# Shaping a minibinder for very short patch repair endonuclease

A phenylalanine, with a tryptophan as its neighbour, sits amid the helices and loops that form this site on a bacterial very short patch repair endonuclease. The enzyme nicks DNA at T:G mismatches, and the design facing it is an 85-residue minibinder with three helices. Every structure and binding effect described here is computed, and none has been measured.

Target sequence: MKTDVHSPETRSYNMSQIKGKNTKPELMVRKFLFSQGFRYRLHVKYLPGRPDIVLPKYKTVIFVHGCFWHGHEGCKYFVVPKTRTEWWLNKITDTQRRDDETLFNIKSLGYKVITVWTCELRGKKNERFIALKETIINK

Starting binder: DEEEEFIEDIEDELFEMLANLYEDYVKSGDEVDEEEMFKVFKEFFQAAAKNAKVKINMSKEDIKKMFEEALEKVEELFEEAKENQ

The two are predicted to dock like this:
Amino acid sequence: MKTDVHSPETRSYNMSQIKGKNTKPELMVRKFLFSQGFRYRLHVKYLPGRPDIVLPKYKTVIFVHGCFWHGHEGCKYFVVPKTRTEWWLNKITDTQRRDDETLFNIKSLGYKVITVWTCELRGKKNERFIALKETIINK
Amino acid sequence: DEEEEFIEDIEDELFEMLANLYEDYVKSGDEVDEEEMFKVFKEFFQAAAKNAKVKINMSKEDIKKMFEEALEKVEELFEEAKENQ
Repeated sequence: MKTDVHSPETRSYNMSQIKGKNTKPELMVRKFLFSQGFRYRLHVKYLPGRPDIVLPKYKTVIFVHGCFWHGHEGCKYFVVPKTRTEWWLNKITDTQRRDDETLFNIKSLGYKVITVWTCELRGKKNERFIALKETIINK
Repeated sequence: DEEEEFIEDIEDELFEMLANLYEDYVKSGDEVDEEEMFKVFKEFFQAAAKNAKVKINMSKEDIKKMFEEALEKVEELFEEAKENQ
């Protein structure tokens, strides 16, 4: 039997580094920011929660949240499968707990936090992008 | 066209669901249960379409092909993670 060259802990770390990176919604937000002349940094590791996008000039972080995984309340895309329901709910609840902790910690460092839900980029995305720019620029 | 737009809207979420299921099998030392993964994929797809009030005209075979393509991407990312260690 081939020996697994990675420990279970190491394998989990590697997967978490890959899952949720460079998603289509994240790329849409980055493309918009670039088109508007914003300078930003990506997946900053030294900040709590490793925000998807950081704009140092505006001391602002942006998270691009999937509606299912982050449990977007009231969203038509927040649907929990019947297969393994409790397992899914535990994963979503753990994610929401980490989101709350991350938000508190980042705000404690003096950053403004903007959350973009993937459902906001469907349909009337231009309106969301206008609001995003305004929120970044305003204090 | 509503159907195509809807599929594009949920692609990342479907991919992440499969990636998390795949990871769970690997962490547990279990054999990957593709039948269970497809069941989850289909349940989310159909429920989200119902909530979005989108009529799905895809055949059962087309939905399964979509699942298989997403699973292949998950498997490729898992292999990349192993190689980059």

Each candidate adds one mutation to the parent, meaning the best design so far, and is compared with it.

## 1. E13F

Does E13F push the binder's predicted affinity up or down? Neither, it seems, so the parent stays.

The binder's E13, in helix 1, hydrogen bonds to the target's T118 and the backbone of C67 and F68, and forms a salt bridge with R122. Phenylalanine trades these for nonpolar contact with the target's F68 and Y77. The binder's D9 also engages that tyrosine, while its E8 and D12 let go of the target's T23–K24 stretch. Gains and losses appear to cancel.

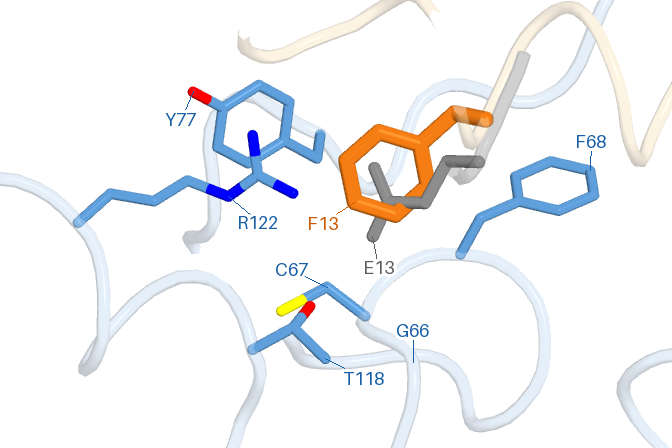
E13F, with the old side chain in gray, the new one in orange and target residues, including F68, Y77, T118 and R122, in blue. The close-ups each come from a single predicted structure, whose polar contacts are dashed; the text goes by what most predictions agree on, which may be fewer bonds.

## 2. F78V

Can I order F78V without worrying about losing binding? Yes, predicted binding holds steady, though the mutation is not carried forward.

The binder's F78, in helix 3, rests against the target's M15, and the smaller valine does too, so a large ring seems unnecessary. Elsewhere, the binder's E13 loses its links to the target's T118 and R122, and its K27 loses a hydrogen bond to the target's S12, at no evident net cost.

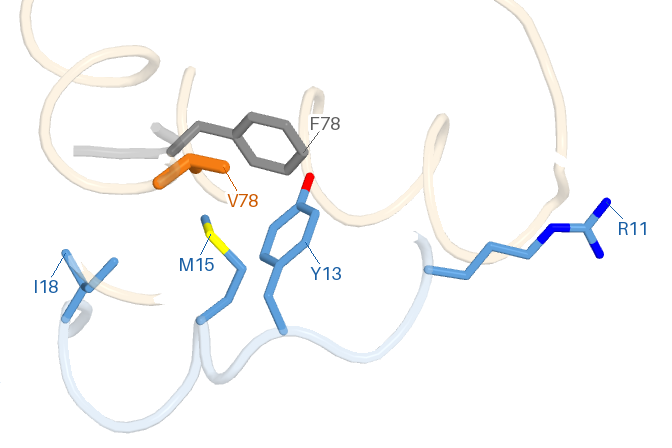
F78V beside the target's R11, Y13, M15 and I18.

## 3. L77M

Is L77M a gain or a loss for predicted binding? Seemingly a wash, and the parent is unchanged.

Leucine and methionine at this helix 3 position both lean on the target's I18, as might be expected of similarly sized hydrophobic side chains. The hydrogen bond from the binder's K27 to the target's S12 again disappears.

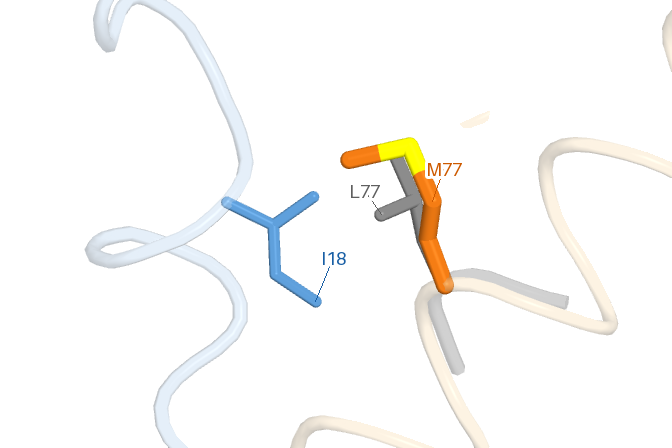
L77M next to the target's I18.

## 4. E43T

Does E43T make the modelled association less stable? Yes, far less, and it is dropped.

The binder's E43 reaches from helix 2 to a target loop, lying against K82 and hydrogen bonding to T83 and the backbone of both residues. With threonine, the complex has no reliable predicted arrangement, so new contacts cannot be read. A short, uncharged side chain probably cannot replace a carboxylate that grips the loop's backbone.

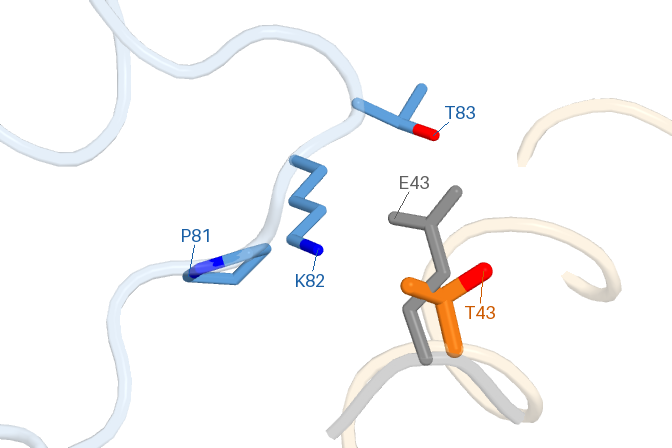
E43T at the target's P81, K82 and T83.

## 5. E13L

Does E13L weaken predicted binding? No, it strengthens it, and this candidate becomes the parent.

Leucine gives up the glutamate's hydrogen bonds and its salt bridge to the target's R122, settling instead against the target's F68 and W69. The binder's E8 and D12 lose the same contacts as with E13F. Since phenylalanine brings no gain, hydrophobicity alone is not the explanation. Leucine's shape probably suits the adjacent rings better, making a contact with W69 that phenylalanine lacks.

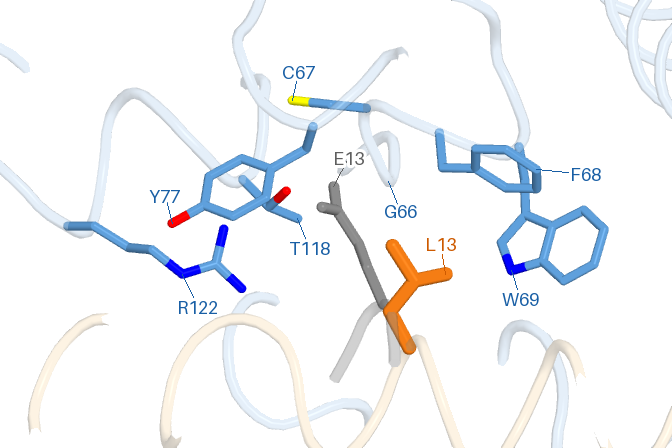
E13L among target residues including F68, W69, Y77, T118 and R122.

## 6. E83K

Would E83K be expected to bind more weakly than the parent, or more strongly? Probably about equally, so the E13L parent stays.

The binder's E83, in helix 3, only grazes the target's T3, and lysine finds no lasting partner. The binder sits somewhat differently on the target, but reversing a charge this peripheral seems to matter little.

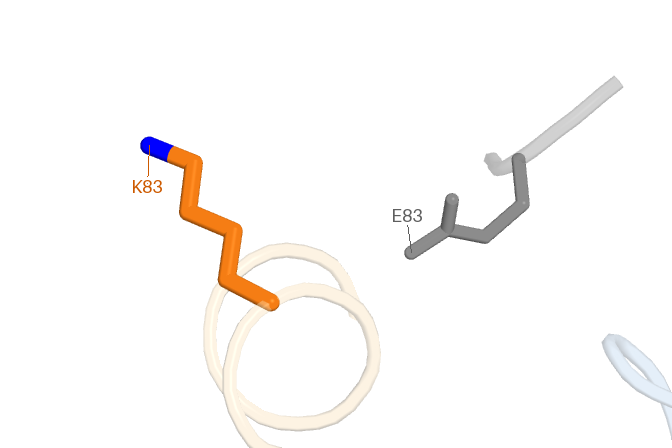
E83K, with the old binder laid onto the new pose and no target residue near enough to draw.

## 7. L77M

On the E13L parent, does L77M move predicted affinity up or down? In neither direction, apparently, and it is left behind.

Methionine again takes over leucine's contact with the target's I18. The binder's F78 and A81 now also meet the target's Y13, but extra contact along helix 3 brings no clear benefit.

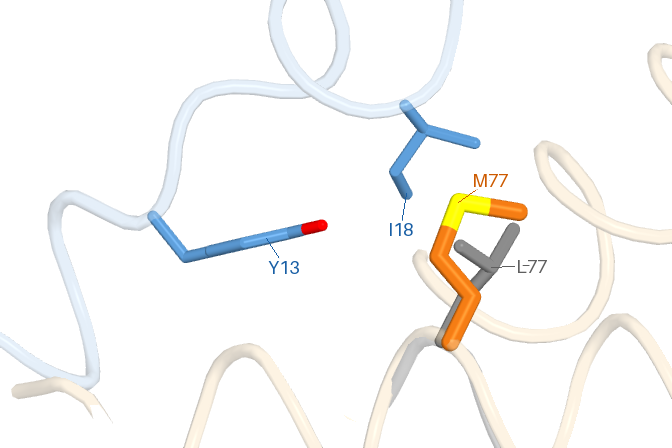
L77M near the target's Y13 and I18, with the old binder laid onto the new pose.

## 8. F78M

Can I order F78M and expect to keep binding? Yes, the prediction is about level, and the parent is retained.

In this parent, the binder's F78 no longer has a consistent contact with the target, and methionine makes none either. As with valine earlier, the ring looks dispensable for binding.

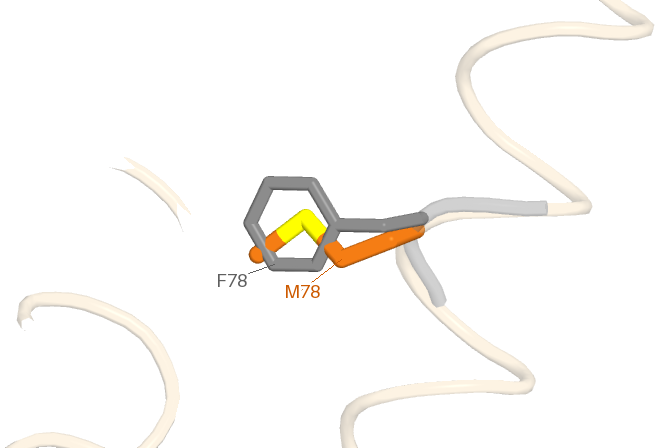
F78M, with the old binder superimposed on the new pose and no target residue in drawing range.

## 9. F44I

Would you call F44I a gain or a loss for binding? The prediction is a loss, so it is set aside.

The binder's F44, in helix 2, lies against the target's F68 and V79. Isoleucine keeps V79 but exchanges F68 for P81. Both side chains are hydrophobic, which suggests that a flat, longer ring fills this space better than a short, branched chain.

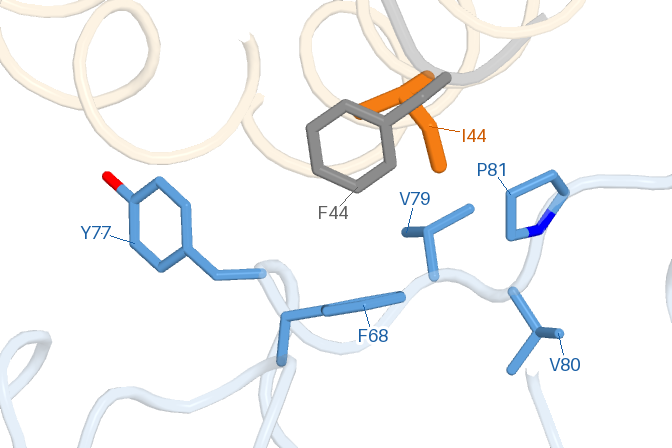
F44I with the target's F68, Y77, V79, V80 and P81.

## 10. L21W

Does L21W destabilize the computed complex? Yes, severely, and the parent stands.

The binder's L21, in helix 1, nestles against the target's R84, W87 and W88. Tryptophan keeps both target tryptophans but loses R84, and the binder shifts. Its L13 leaves the target's F68 and W69 for Y77, and its E16 loses a hydrogen bond to W69. New contacts with the target's K24 and S12 do not compensate. The indole is probably too bulky, displacing helix 1 from its seat.

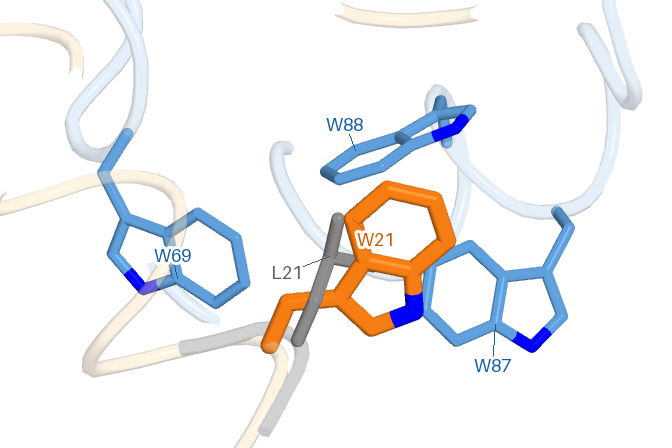
L21W by the target's W69, W87 and W88, with the old binder laid onto the new pose.

## 11. E83F

Does E83F weaken binding? No, predicted binding looks unaffected, and the mutation is not kept.

The binder's glutamate just brushes the target's T3, and phenylalanine forms no persistent contact. Acidic, basic and aromatic residues all fare alike here, consistent with a position outside the working interface.

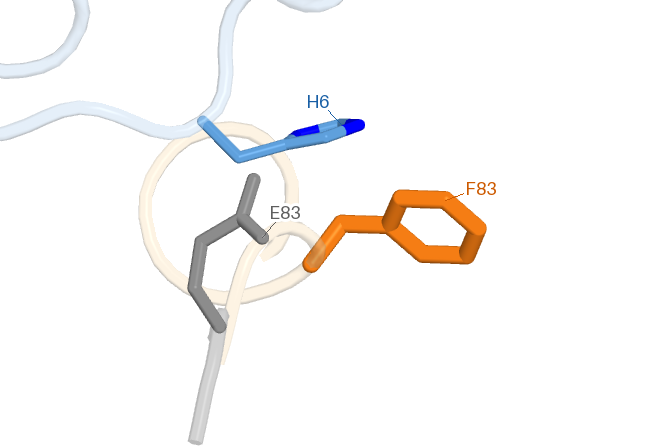
E83F and the target's H6, with the old binder overlaid on the new pose.

## 12. L77Y

Would L77Y bind more weakly or more strongly than the parent? The two are predicted to be roughly equal, so the parent remains.

Tyrosine keeps the leucine's contact with the target's I18 and extends to M15, while the binder's D12 picks up the target's Y13. There seems to be room for a ring on this part of helix 3, but no reward for it.

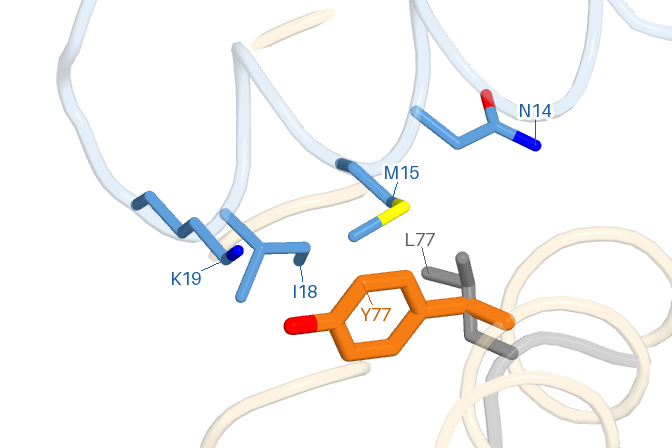
L77Y facing the target's N14, M15, I18 and K19, with the old binder laid onto the new pose.

## 13. F44Y

Does F44Y send predicted affinity up or down? Up, and the new parent carries both E13L and F44Y.

The binder's ring stays against the target's V79 and, although contact with F68 lapses, the added hydroxyl hydrogen bonds to the backbone of the target's Y77. Loops often leave backbone groups free for such bonds, and this one is the likely source of the gain. Isoleucine also loses F68, but offers neither the ring nor a hydrogen bond in return.

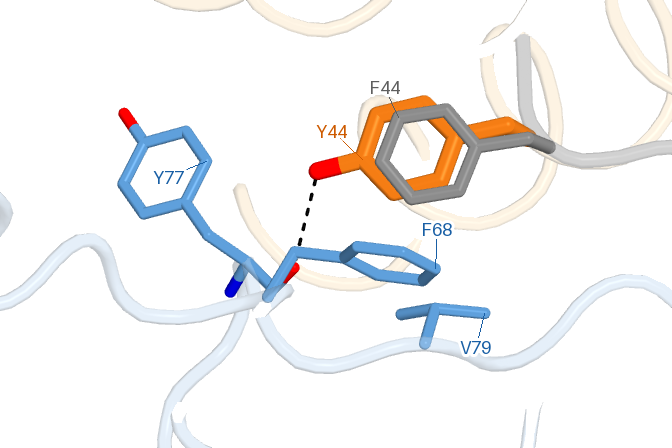
F44Y alongside the target's F68, Y77 and V79.

## 14. Q85H

Can I order Q85H without sacrificing binding? Yes, it is expected to hold steady, though the parent keeps its glutamine.

Q85, the binder's last residue, touches the target's H6, whereas histidine has no regular partner. Chain ends are often mobile, which may be why this contact is worth so little.

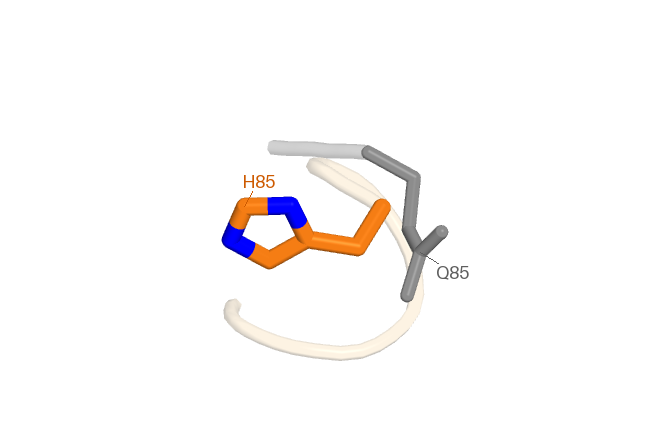
Q85H, with the old binder laid onto the new pose and no target residue close enough to show.

## 15. E16L

Is E16L a predicted gain or loss? Seemingly neither, and it is not adopted.

The binder's E16, in helix 1, both lies against the target's W69 and hydrogen bonds to it. Leucine loses the bond but touches Q17 and I18 as well as W69. The binder's K39 also meets the target's T83, and its E76 bonds to the target's H6. The added contacts plausibly just repay the lost bond.

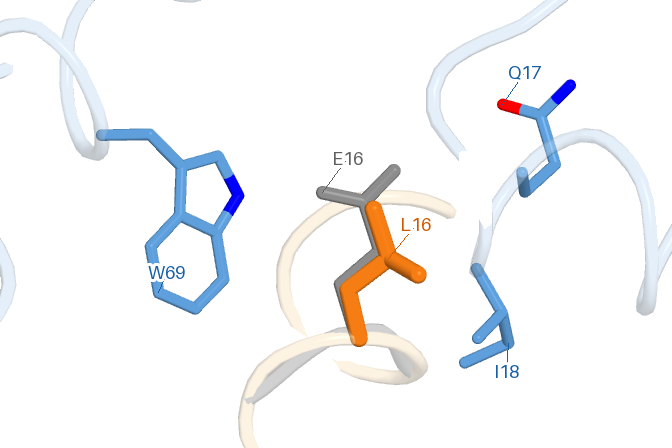
E16L near the target's Q17, I18 and W69, with the old binder superimposed on the new pose.

## 16. A48L

Does A48L make the predicted association less stable? Yes, by a wide margin, so alanine stays.

The binder's A48, in helix 2, makes only glancing contact with the target's K76 and V79. Leucine presses against the target's Y77, while the binder's D9 stops resting on that ring and its L13 loses the target's F68 and W69. The binder's D24 and Y44 gain contacts with the target's W87 and F68, respectively, without rescuing it. The larger side chain probably crowds the loop and unsettles the neighbouring interface.

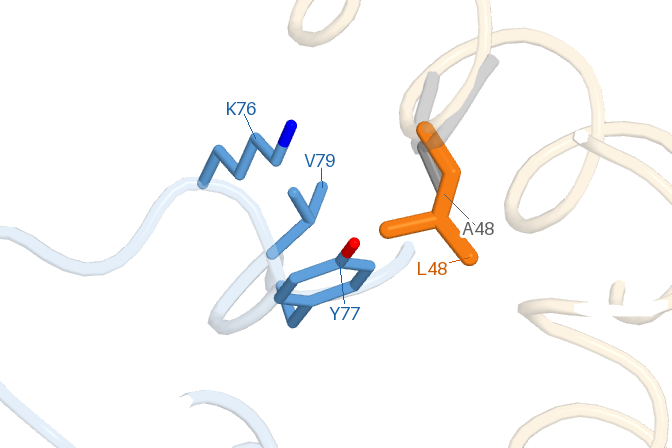
A48L at the target's K76, Y77 and V79.

## 17. L77V

Does L77V weaken modelled binding? No, it looks unaffected, and the parent carries on.

Valine still reaches the target's I18 and also touches M15. With leucine, methionine, tyrosine and valine performing alike, this helix 3 position seems indifferent to side-chain size over that range.

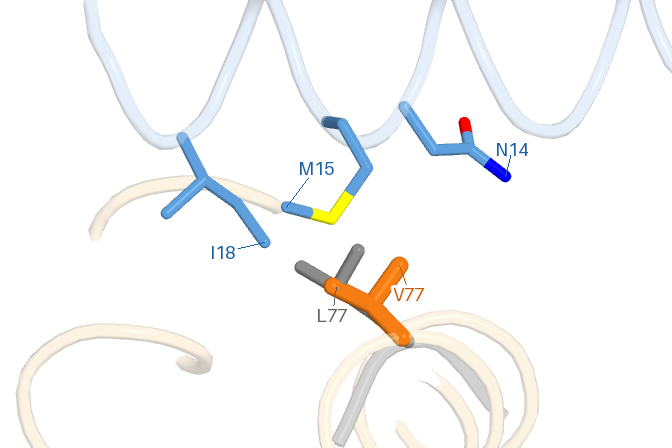
L77V beside the target's N14, M15 and I18, with the old binder laid onto the new pose.

## 18. Y44R

Would Y44R bind more weakly than the parent, or more strongly? Far more weakly, by prediction, and it is discarded.

Arginine loses the tyrosine's hydrogen bond to the target's Y77 backbone and only skims F68, Y77 and V79. The binder's D9 loses its hold on the target's Y77 and its close contact with R122, gaining a salt bridge to K24, while the binder's M17 meets the target's W69. A flexible, charged chain seems a poor substitute for a ring on this largely nonpolar surface.

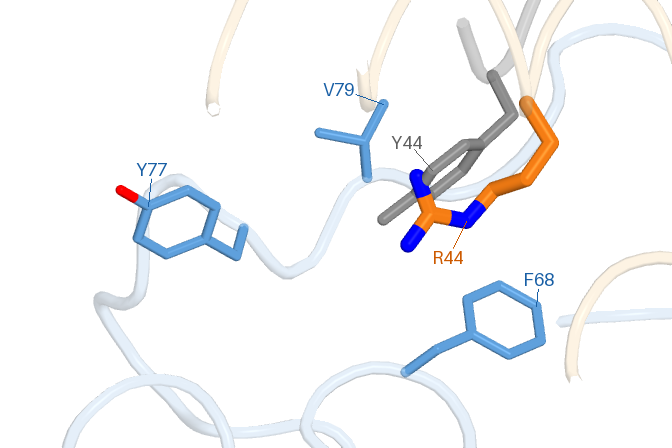
Y44R with the target's F68, Y77 and V79.

## What this target wants from a binder

The best design combines E13L and F44Y. It is predicted to bind far better than the starting design, with a confidently modelled interface.

Final binder: DEEEEFIEDIEDLLFEMLANLYEDYVKSGDEVDEEEMFKVFKEYFQAAAKNAKVKINMSKEDIKKMFEEALEKVEELFEEAKENQ

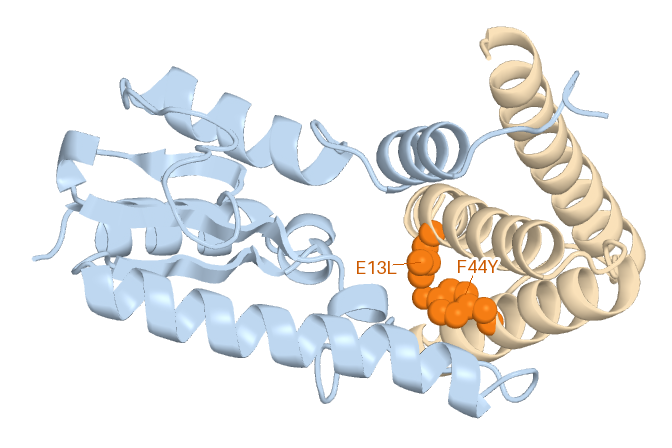
The whole final complex, with the target in pale blue, the binder in pale orange and the side chains that differ from the start as orange spheres.

The predictions favor an interface carried by helices 1 and 2. On helix 1, they favor leucine at position 13 against the target's F68 and W69, and leucine at 21 against R84, W87 and W88. On helix 2, they favor glutamate at 43 to hold the target's K82–T83 backbone, tyrosine at 44 to cover V79 and bond to the Y77 backbone, and a small residue such as alanine at 48.

The binder's M17 and V40 add nonpolar contact with the target's P81 and W88, and its D9, D24 and E36 form salt bridges with the target's R122 or R84. None of these is mutated here, so their importance is inferred from the structure alone. Binder positions 16, 77, 78, 83 and 85 tolerate the substitutions tried, without predicted gain.

The predictions argue against extra bulk at binder positions 21 and 48, a short threonine at 43, and a branched aliphatic or positively charged side chain in place of the ring at 44.